# Substitutions in a minibinder against a Burkholderia HEAT repeat protein

The target, a HEAT repeat domain-containing protein from Burkholderia: MNSTIVNEVIRLGGDPTNEIWRWLAARGPHGNSFTWGQTRQEPPGYVGVDHLRKIVEEFSRTIPDFSEKACAVVRAALASEQPDLVRRAVQIAAVIGGPSELHVIRQLVASAHSEVAADARACVFYLTKVKA

The starting design, an 88-residue minibinder: MNYKKMNKEELIKEMEKLISELMDEFIESPEPATKEDIRKVNILREFKHHLDDIPKKSSKEEMIEMIEMLKNKDFEGIFEVVEEYKAQ

The two are predicted to dock like this:
């Protein structure tokens, strides 16, 4: 786990033991890549789409307003000055995001960080052409 | 455009531009994404993931071939490149 990302999560007021914050802090051996619409084997240590959906489902049963709480965490991470954290938040937003997150993601398409801009484009595609 | 006069850094910038243009075409399409559209987007994303390694492992001539694949929307060609890098 990247300690710089964990520290940024804490700086944004997150709890590193919270499952969504743990997903934001997690980093796979190939960086922040993800796949939509096709099943692909992920490298060890990757946080997968199916796993994130199970976490959201479990917490939604027990925590009032969990979806909004999770999206608030994602929006906070999207505002980070750390590109790796922003990329991770974009990846999570592609799974759980709604109109508020899409609005921010569209702005990130213009990011000077090539990888953020590329991930933002992919997220716009998934939120508008796949989930919609 | 004369790709033979470009250095590897310029060729990578051209690849990034072409990938972005292809992605924008998928985003701006009026139709919902088909399974084939999703597959093609995933191919582009995987190719983008390997861009840092391409100038280290490929000749300029091979990089120009990759650019022509992108321009011609040869997703099967790009997929084969991606699979070769994954096997390393």
């Amino acid at each position: 786990m990247n300690s710089t990302i964990v520290n940024e999560v804490i700086r944004l007021g997150g709890d590193p033991t919270n499952e969504i914050w743990r997903w934001l802090a997690a980093r796979g051996p190939h960086g922040n890549s993800f796949t939509w619409g096709q099943t692909r084997q992920e490298p060890p240590g990757y946080v997968g789409v199916d796993h994130l959906r199970k976490i959201v489902e479990e917490f939604s049963r027990t925590i009032p307003d969990f979806s909004e709480k999770a999206c608030a965490v994602v929006r906070a991470a999207l505002a980070s000055e750390q590109p790796d954290l922003v990329r991770r938040a974009v990846q999570i937003a592609a799974v759980i995001g709604g109109p508020s997150e899409l609005h921010v993601i569209r702005q990130l398409v213009a990011s000077a960080h090539s990888e953020v801009a590329a991930d933002a484009r992919a997220c716009v595609f998934y939120l508008t052409k796949v989930k919609a | 455009m004369n790709y033979k006069k470009m250095n590897k850094e310029e060729l990578i910038k051209e690849m990034e531009k072409l990938i972005s243009e292809l992605m924008d075409e998928f985003i701006e399409s009026p139709e919902p994404a088909t399974k084939e559209d999703i597959r093609k987007v995933n191919i582009l994303r995987e190719f983008k993931h390997h861009l840092d390694d391409i100038p280290k492992k490929s000749s300029k001539e091979e990089m120009i071939e990759m650019i022509e694949m992108l321009k011609n929307k040869d997703f099967e060609g790009i997929f084969e490149v991606v699979e070769e890098y994954k096997a390393q």

The site centred on a helical stretch of the target, where nonpolar Ala118, Ala122, Val124 and Phe125 lay among charged Glu115, Arg121 and Lys129. The binder met it with its first two helices and the loop between them. All structures and outcomes described here are computational predictions, and none has been checked by experiment.

Each step made substitutions in the parent sequence, the best binder up to that point. They were carried forward only where stated.

## Step 1: aspartate 24 to tyrosine, isoleucine 27 to proline

It seemed from the prediction that these substitutions left affinity far lower. In the parent, Asp24 formed a salt bridge with target Arg121, and Ile27 lay against target Arg121, Val124 and Phe125. The variant could not be placed reliably. Tyrosine removed the charge, and proline probably disturbed the first helix, so either could have been responsible.

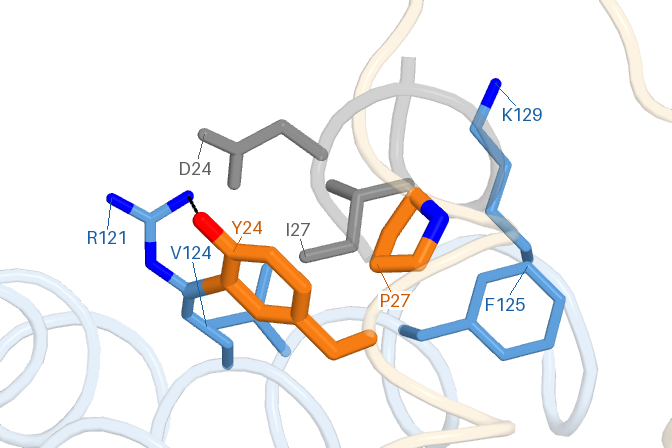
Binder Tyr24 and Pro27 are shown with target Arg121, Val124 and Phe125, with old side chains gray, new ones orange and target residues blue. The close-ups each come from a single predicted structure, whose polar contacts are dashed; only those that persist from model to model count as bonds in the text.

## Step 2: aspartate 37 to tryptophan, arginine 39 to isoleucine

Incorporating this pair was predicted to reduce affinity sharply. On the binder's second helix, Asp37 had only grazed target Phe125, and Arg39 target Gln38. No dependable complex emerged, a result that such marginal contacts did not explain.

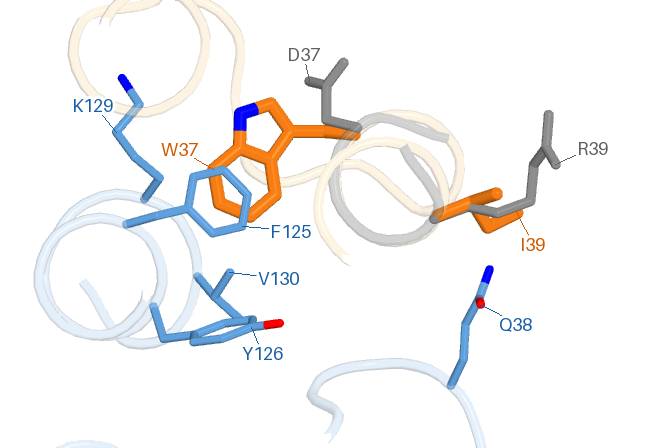
Binder Trp37 and Ile39 are overlaid on the parent's pose, with target Gln38 and Phe125.

## Step 3: glutamate 16 to leucine, alanine 33 to isoleucine

This variant's predicted engagement with the target faded markedly. Leu16, in the first helix, could not keep glutamate's hydrogen bond to target Ser114. In the loop, Ile33 still touched target Phe125 and Lys129, but both it and binder Glu31 lost backbone hydrogen bonds with Lys129. The bulkier residue may have unsettled the loop, though its share of the loss was unclear.

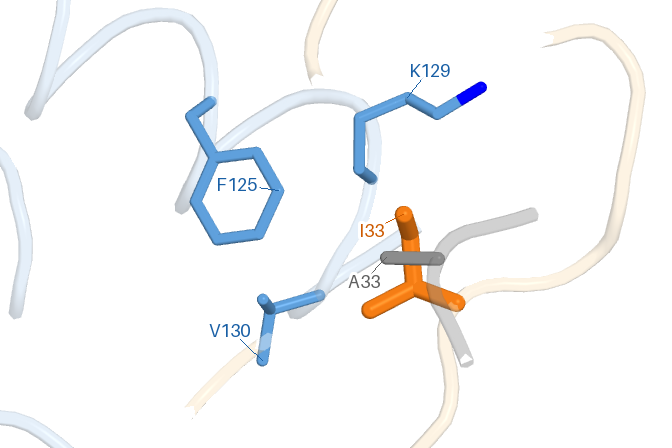
Alanine 33 to isoleucine is shown with target Phe125, Lys129 and Val130.

## Step 4: isoleucine 38 to alanine, valine 41 to serine

The modelled grip of this variant loosened greatly. From the second helix, Ile38 and Val41 had both pressed against target Phe125, with Ile38 also reaching target Val130. The variant had no convincing placement, perhaps because the smaller side chains left the aromatic ring poorly covered.

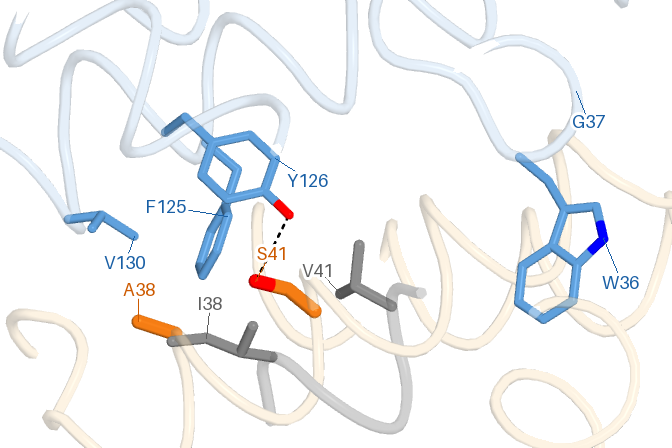
Binder Ala38 and Ser41 appear with target Phe125, Tyr126 and Val130.

## Step 5: phenylalanine 26 to glutamate, proline 32 to tyrosine

This variant was predicted to bind far worse. Binder Phe26 had rested on target Phe125, while Pro32 in the loop only brushed target Lys129. The new arrangement was uncertain. A carboxylate would be a poor replacement in a contact between nonpolar rings, and losing proline may also have made the loop floppier.

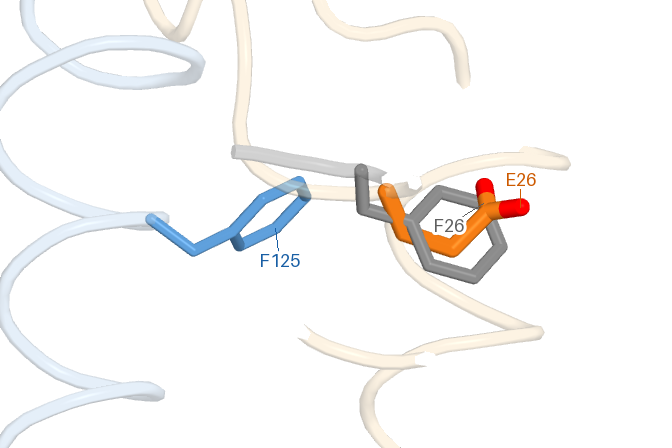
Phenylalanine 26 to glutamate is overlaid on the parent's pose, with target Phe125.

## Step 6: methionine 23 to arginine, phenylalanine 26 to methionine

These substitutions appeared to leave computed affinity much lower. In the first helix, Met23 had lain against target Arg121 and Ala122, and Phe26 against target Phe125. The variant's position could not be established. Plausibly, the new arginine was repelled by target Arg121, or methionine could not stand in for the ring.

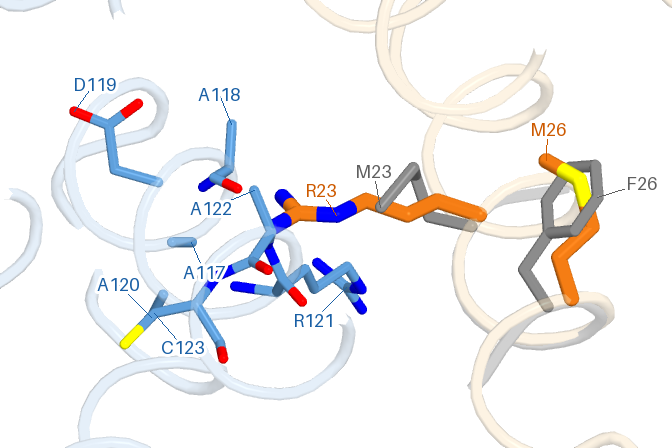
Binder Arg23 and Met26 are overlaid on the parent's pose, with target Ala118, Arg121 and Ala122.

## Step 7: proline 30 to aspartate, alanine 33 to glutamate

Introducing these loop substitutions cut predicted affinity steeply. Binder Pro30 had scarcely met target Lys129, whereas Ala33 nestled against target Phe125 and bonded to Lys129 backbone to backbone. Acids near a lysine might look attractive, yet no trustworthy complex resulted. Glutamate may have been too large for alanine's place.

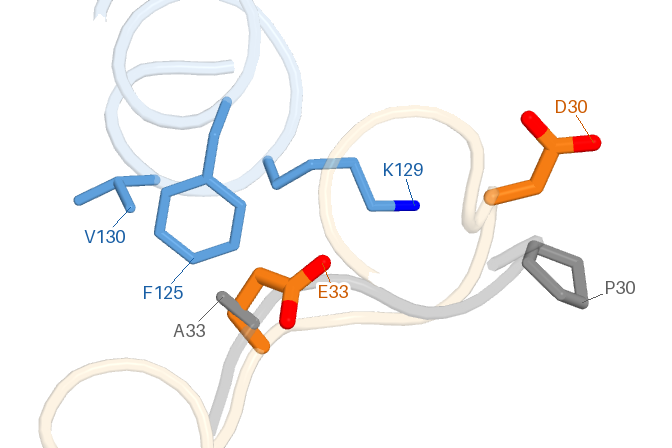
Binder Asp30 and Glu33 are overlaid on the parent's pose, with target Phe125 and Lys129.

## Step 8: phenylalanine 26 to isoleucine, arginine 45 to tryptophan

This variant's modelled engagement weakened. In the second helix, Arg45 had touched target Ala122, and Trp45 additionally reached target Val49, Gln91, Ala94 and Tyr126. However, the binder shifted: Ile26 did not keep the contact with target Phe125, and binder Ser20 and Met23 left target Arg121. The new packing apparently failed to repay these losses.

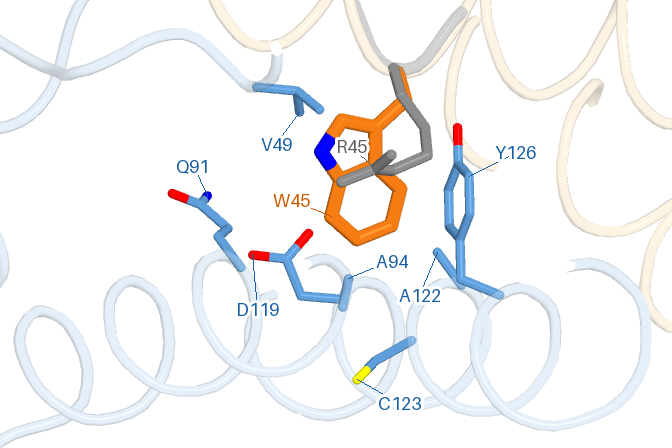
Arginine 45 to tryptophan is shown with target Val49, Gln91 and Tyr126, the parent overlaid on the new pose.

## Step 9: alanine 33 to valine, arginine 45 to glutamate

The predicted grip of this variant stayed about the same. Val33 kept alanine's packing but lost its backbone bond with target Lys129. Glu45 gained a hydrogen bond to target Trp36, though it sat near the like charge of target Asp119, and binder Lys48 lost its salt bridge to target Glu115. Gains and losses may have cancelled, and the parent sequence was retained.

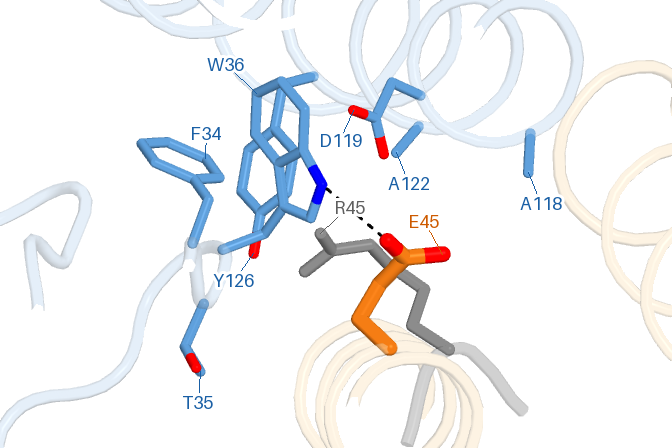
Arginine 45 to glutamate is shown with target Trp36, Asp119 and Ala122.

## Step 10: isoleucine 38 to arginine, glutamate 46 to threonine

This variant was expected to bind about as well as the parent, and was not kept. Arg38 lay against target Phe125 and Val130 as isoleucine had, presumably using the hydrocarbon part of its side chain. At binder position 46, neither residue made a lasting contact.

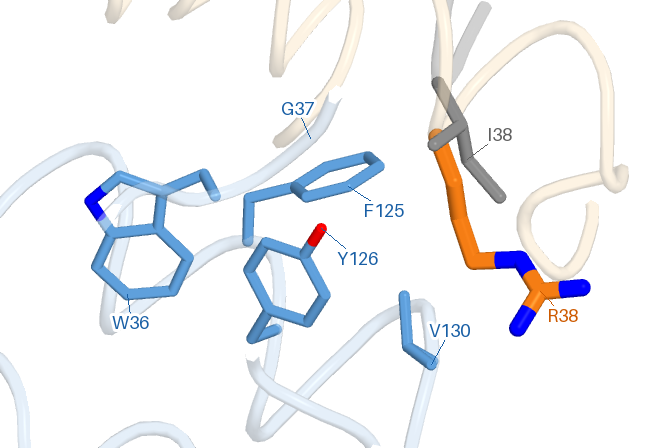
Isoleucine 38 to arginine is shown with target Phe125 and Val130.

## Step 11: asparagine 42 to glycine, glutamate 46 to asparagine

It seemed that these substitutions left predicted affinity higher. Gly42 gave up asparagine's hydrogen bond to target Tyr126 and only skimmed target Trp36. A helical turn along, Asn46 bonded to target Thr35, where glutamate had found no steady partner. Removing a side chain may have let the second helix settle against the target's loop, but neither substitution was tried alone. The variant became the parent sequence.

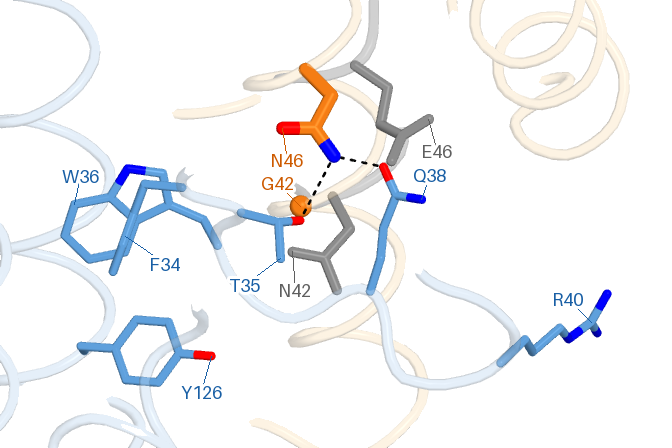
Binder Gly42 and Asn46 appear with target Thr35, Trp36 and Tyr126.

## Step 12: alanine 33 to leucine, isoleucine 38 to leucine

Incorporating the leucines was predicted to reduce affinity severely relative to the new parent. Binder Ala33 and Ile38 had both bordered target Phe125, and the variant found no clear seat. Both positions stayed nonpolar, which suggested a problem of size or shape.

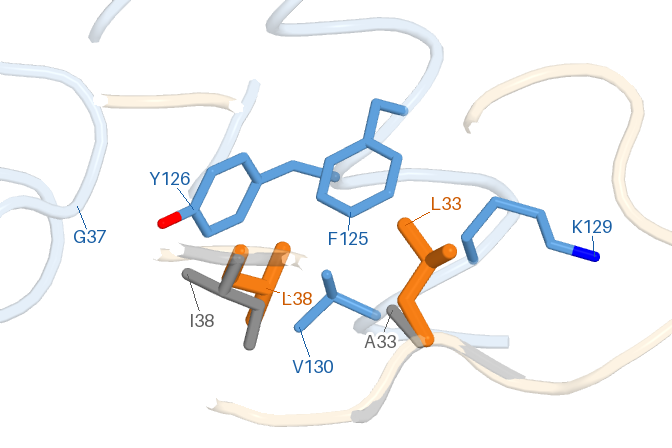
Binder Leu33 and Leu38 are overlaid on the parent's pose, with target Phe125, Lys129 and Val130.

## Step 13: alanine 33 to tryptophan, isoleucine 43 to lysine

This variant's computed engagement fell away sharply, leaving no reliable placement. Tryptophan probably could not fit where Ala33 had approached target Phe125 and Lys129. Binder Ile43 had made no persistent target contact, although a charge there might have disturbed the binder's own fold.

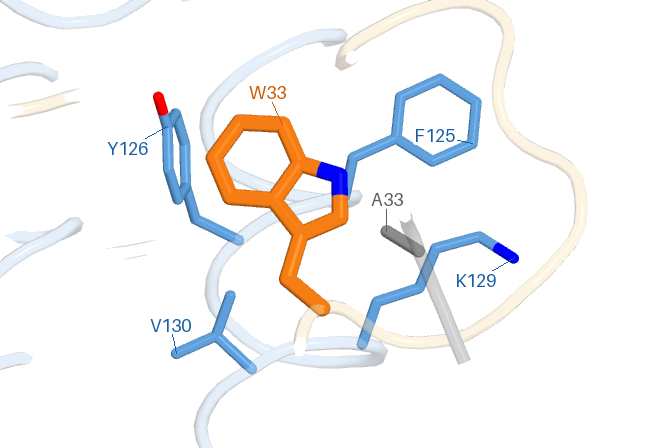
Alanine 33 to tryptophan is shown with target Phe125 and Lys129.

## Step 14: isoleucine 38 to leucine, valine 41 to isoleucine

The modelled grip of this variant loosened. Leu38 added target Tyr46 and Tyr126 to isoleucine's contacts, and Ile41 stayed on target Phe125. Elsewhere, hydrogen bonds from binder Ala33 to target Lys129 and from binder Asn46 to target Thr35 disappeared. Even conservative substitutions, it seemed, could pull neighbouring polar groups out of alignment.

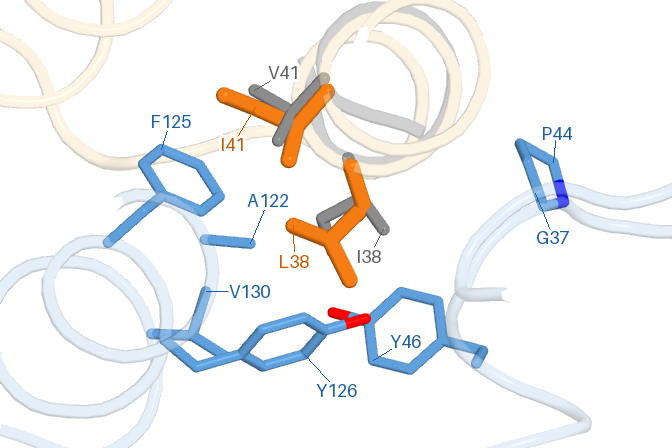
Binder Leu38 and Ile41 appear with target Tyr46, Phe125 and Tyr126.

## Step 15: methionine 23 to lysine, isoleucine 27 to phenylalanine

This variant bound far worse in the prediction. Binder Met23 and Ile27 had both leaned on target Arg121, and their replacements yielded no credible complex. Lysine may have been repelled by that arginine, while phenylalanine may have crowded target Val124 and Phe125.

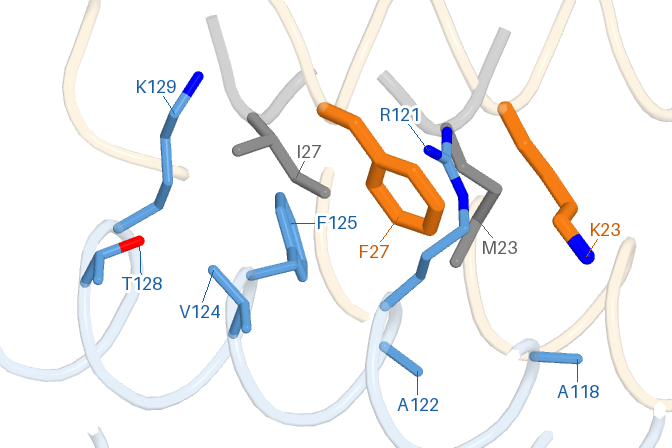
Binder Lys23 and Phe27 appear with target Arg121, Val124 and Phe125.

## Step 16: methionine 23 to glutamate, isoleucine 27 to leucine

These substitutions appeared to leave predicted affinity far lower. The parent's packing around target Arg121 gave way to an uncertain arrangement. Since either charge at binder position 23 had now accompanied a large loss, a need for nonpolar packing was a better explanation than repulsion alone. Each of those variants, however, carried another substitution.

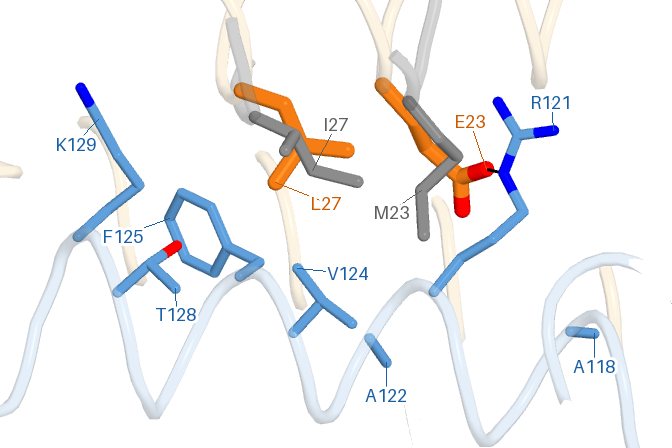
Binder Glu23 and Leu27 appear with target Arg121, Ala122 and Phe125.

## Step 17: serine 29 to leucine, histidine 49 to tyrosine

Introducing this pair greatly reduced computed affinity. In the loop, Leu29 preserved serine's backbone bond to target Lys129, but in the second helix Tyr49 lost histidine's hydrogen bond to target Glu115 and found no stable replacement. The binder shifted, and its Glu31, Asn46 and Lys48 also lost hydrogen bonds. New contacts, including one with target Thr128, apparently did not compensate.

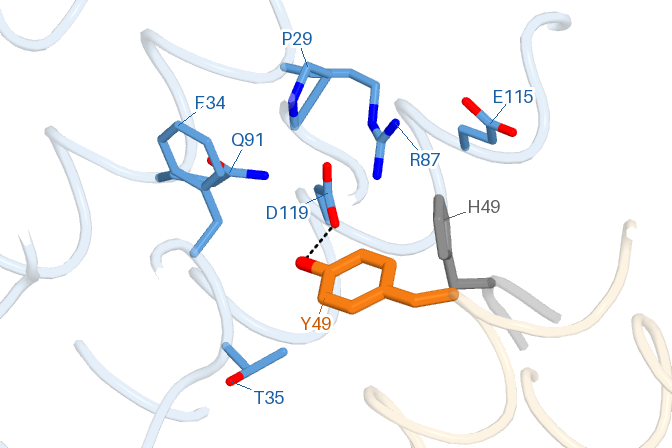
Histidine 49 to tyrosine is shown with target Thr35, Arg87 and Glu115.

## Step 18: arginine 45 to tyrosine, phenylalanine 79 to lysine

This variant's predicted engagement intensified. In the parent, Arg45 formed salt bridges with target Glu115 and Asp119 but lay near the like charge of target Arg87. Tyr45 rested against target Trp36, Ala118 and Ala122, and hydrogen-bonded to the backbone of those alanines. In the fourth helix, Lys79 met target Gln41, whereas phenylalanine had hardly reached target Gln38.

The binder shifted, bringing its Met23 onto target Phe125 and its His49 into a hydrogen bond with target Tyr46, while bonds to target Thr35 and Ser114 were lost. Alanines leave the backbone accessible, which may suit a flat ring bearing a hydroxyl, although Lys79 could also have contributed. Both substitutions were carried forward.

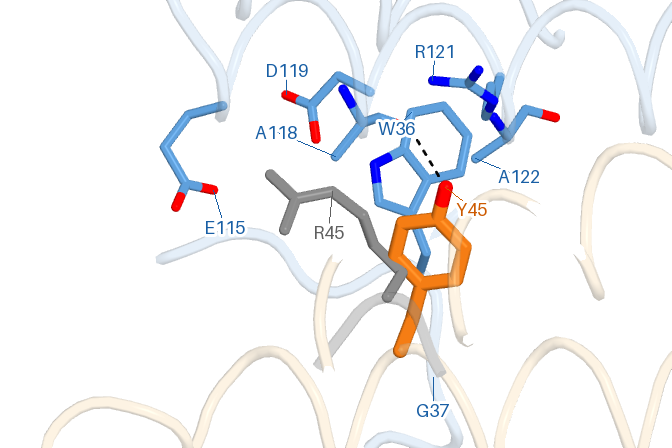
Arginine 45 to tyrosine is shown with target Trp36, Ala118 and Ala122.

## Step 19: aspartate 24 to glycine, glutamate 31 to tyrosine

The computed grip of this variant slackened. Gly24 lost the salt bridge to target Arg121, and binder Ser20 also left that residue. Tyr31 lost the backbone bond to target Lys129, though binder Ile27 gained one. The missing charge pair was a plausible cause, but could not be separated from the loop substitution.

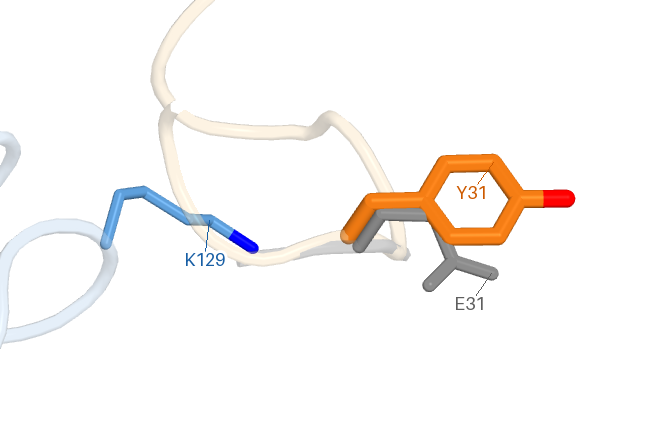
Glutamate 31 to tyrosine is shown with target Lys129.

## The final design and what the target wants

The best design came from step 18: MNYKKMNKEELIKEMEKLISELMDEFIESPEPATKEDIRKVGILYNFKHHLDDIPKKSSKEEMIEMIEMLKNKDFEGIKEVVEEYKAQ

It carried asparagine 42 to glycine, arginine 45 to tyrosine, glutamate 46 to asparagine and phenylalanine 79 to lysine. It was predicted to bind far better than the starting design, with a confidently modelled interface.

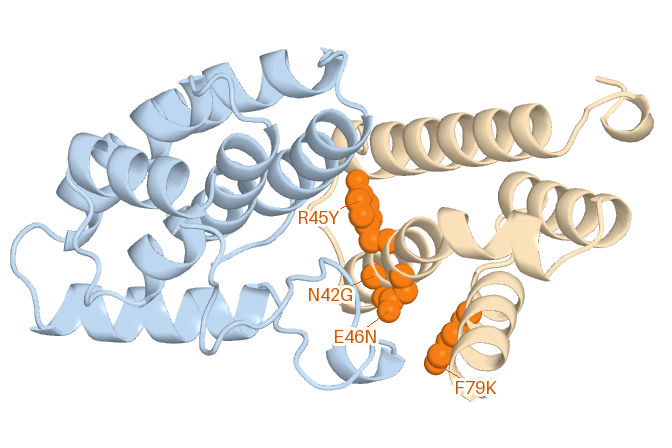
The final complex is shown with the target pale blue, the binder pale orange and side chains that differ from the start as orange spheres.

The predictions favored a nonpolar enclosure for target Phe125, built from binder Met23, Phe26, Ile27, Ala33, Ile38 and Val41. Beside it, they favored an acid at binder position 24 facing target Arg121, Lys48 facing target Glu115, and a loop whose backbone could bond with target Lys129. Position 33 seemed to need a small residue: valine was tolerated in one pairing, while every larger replacement accompanied a large loss. Position 38 accepted arginine, which preserved the packing.

The gains came in pairs. Glycine at binder position 42 came with asparagine at 46, which ended up hydrogen-bonded to target Gln38 and Glu42. Tyrosine at 45, offering both packing and hydrogen bonds, came with lysine at 79 against target Gln41.

With the caution that no substitution was tried alone, the predictions argued against charges at binder positions 23 and 26, proline in the first helix, bulk at 33, shrinking 38 and 41 together, and giving up the hydrogen bonding of His49. They favored extending the interface while leaving the fit around target Arg121, Phe125 and Lys129 intact.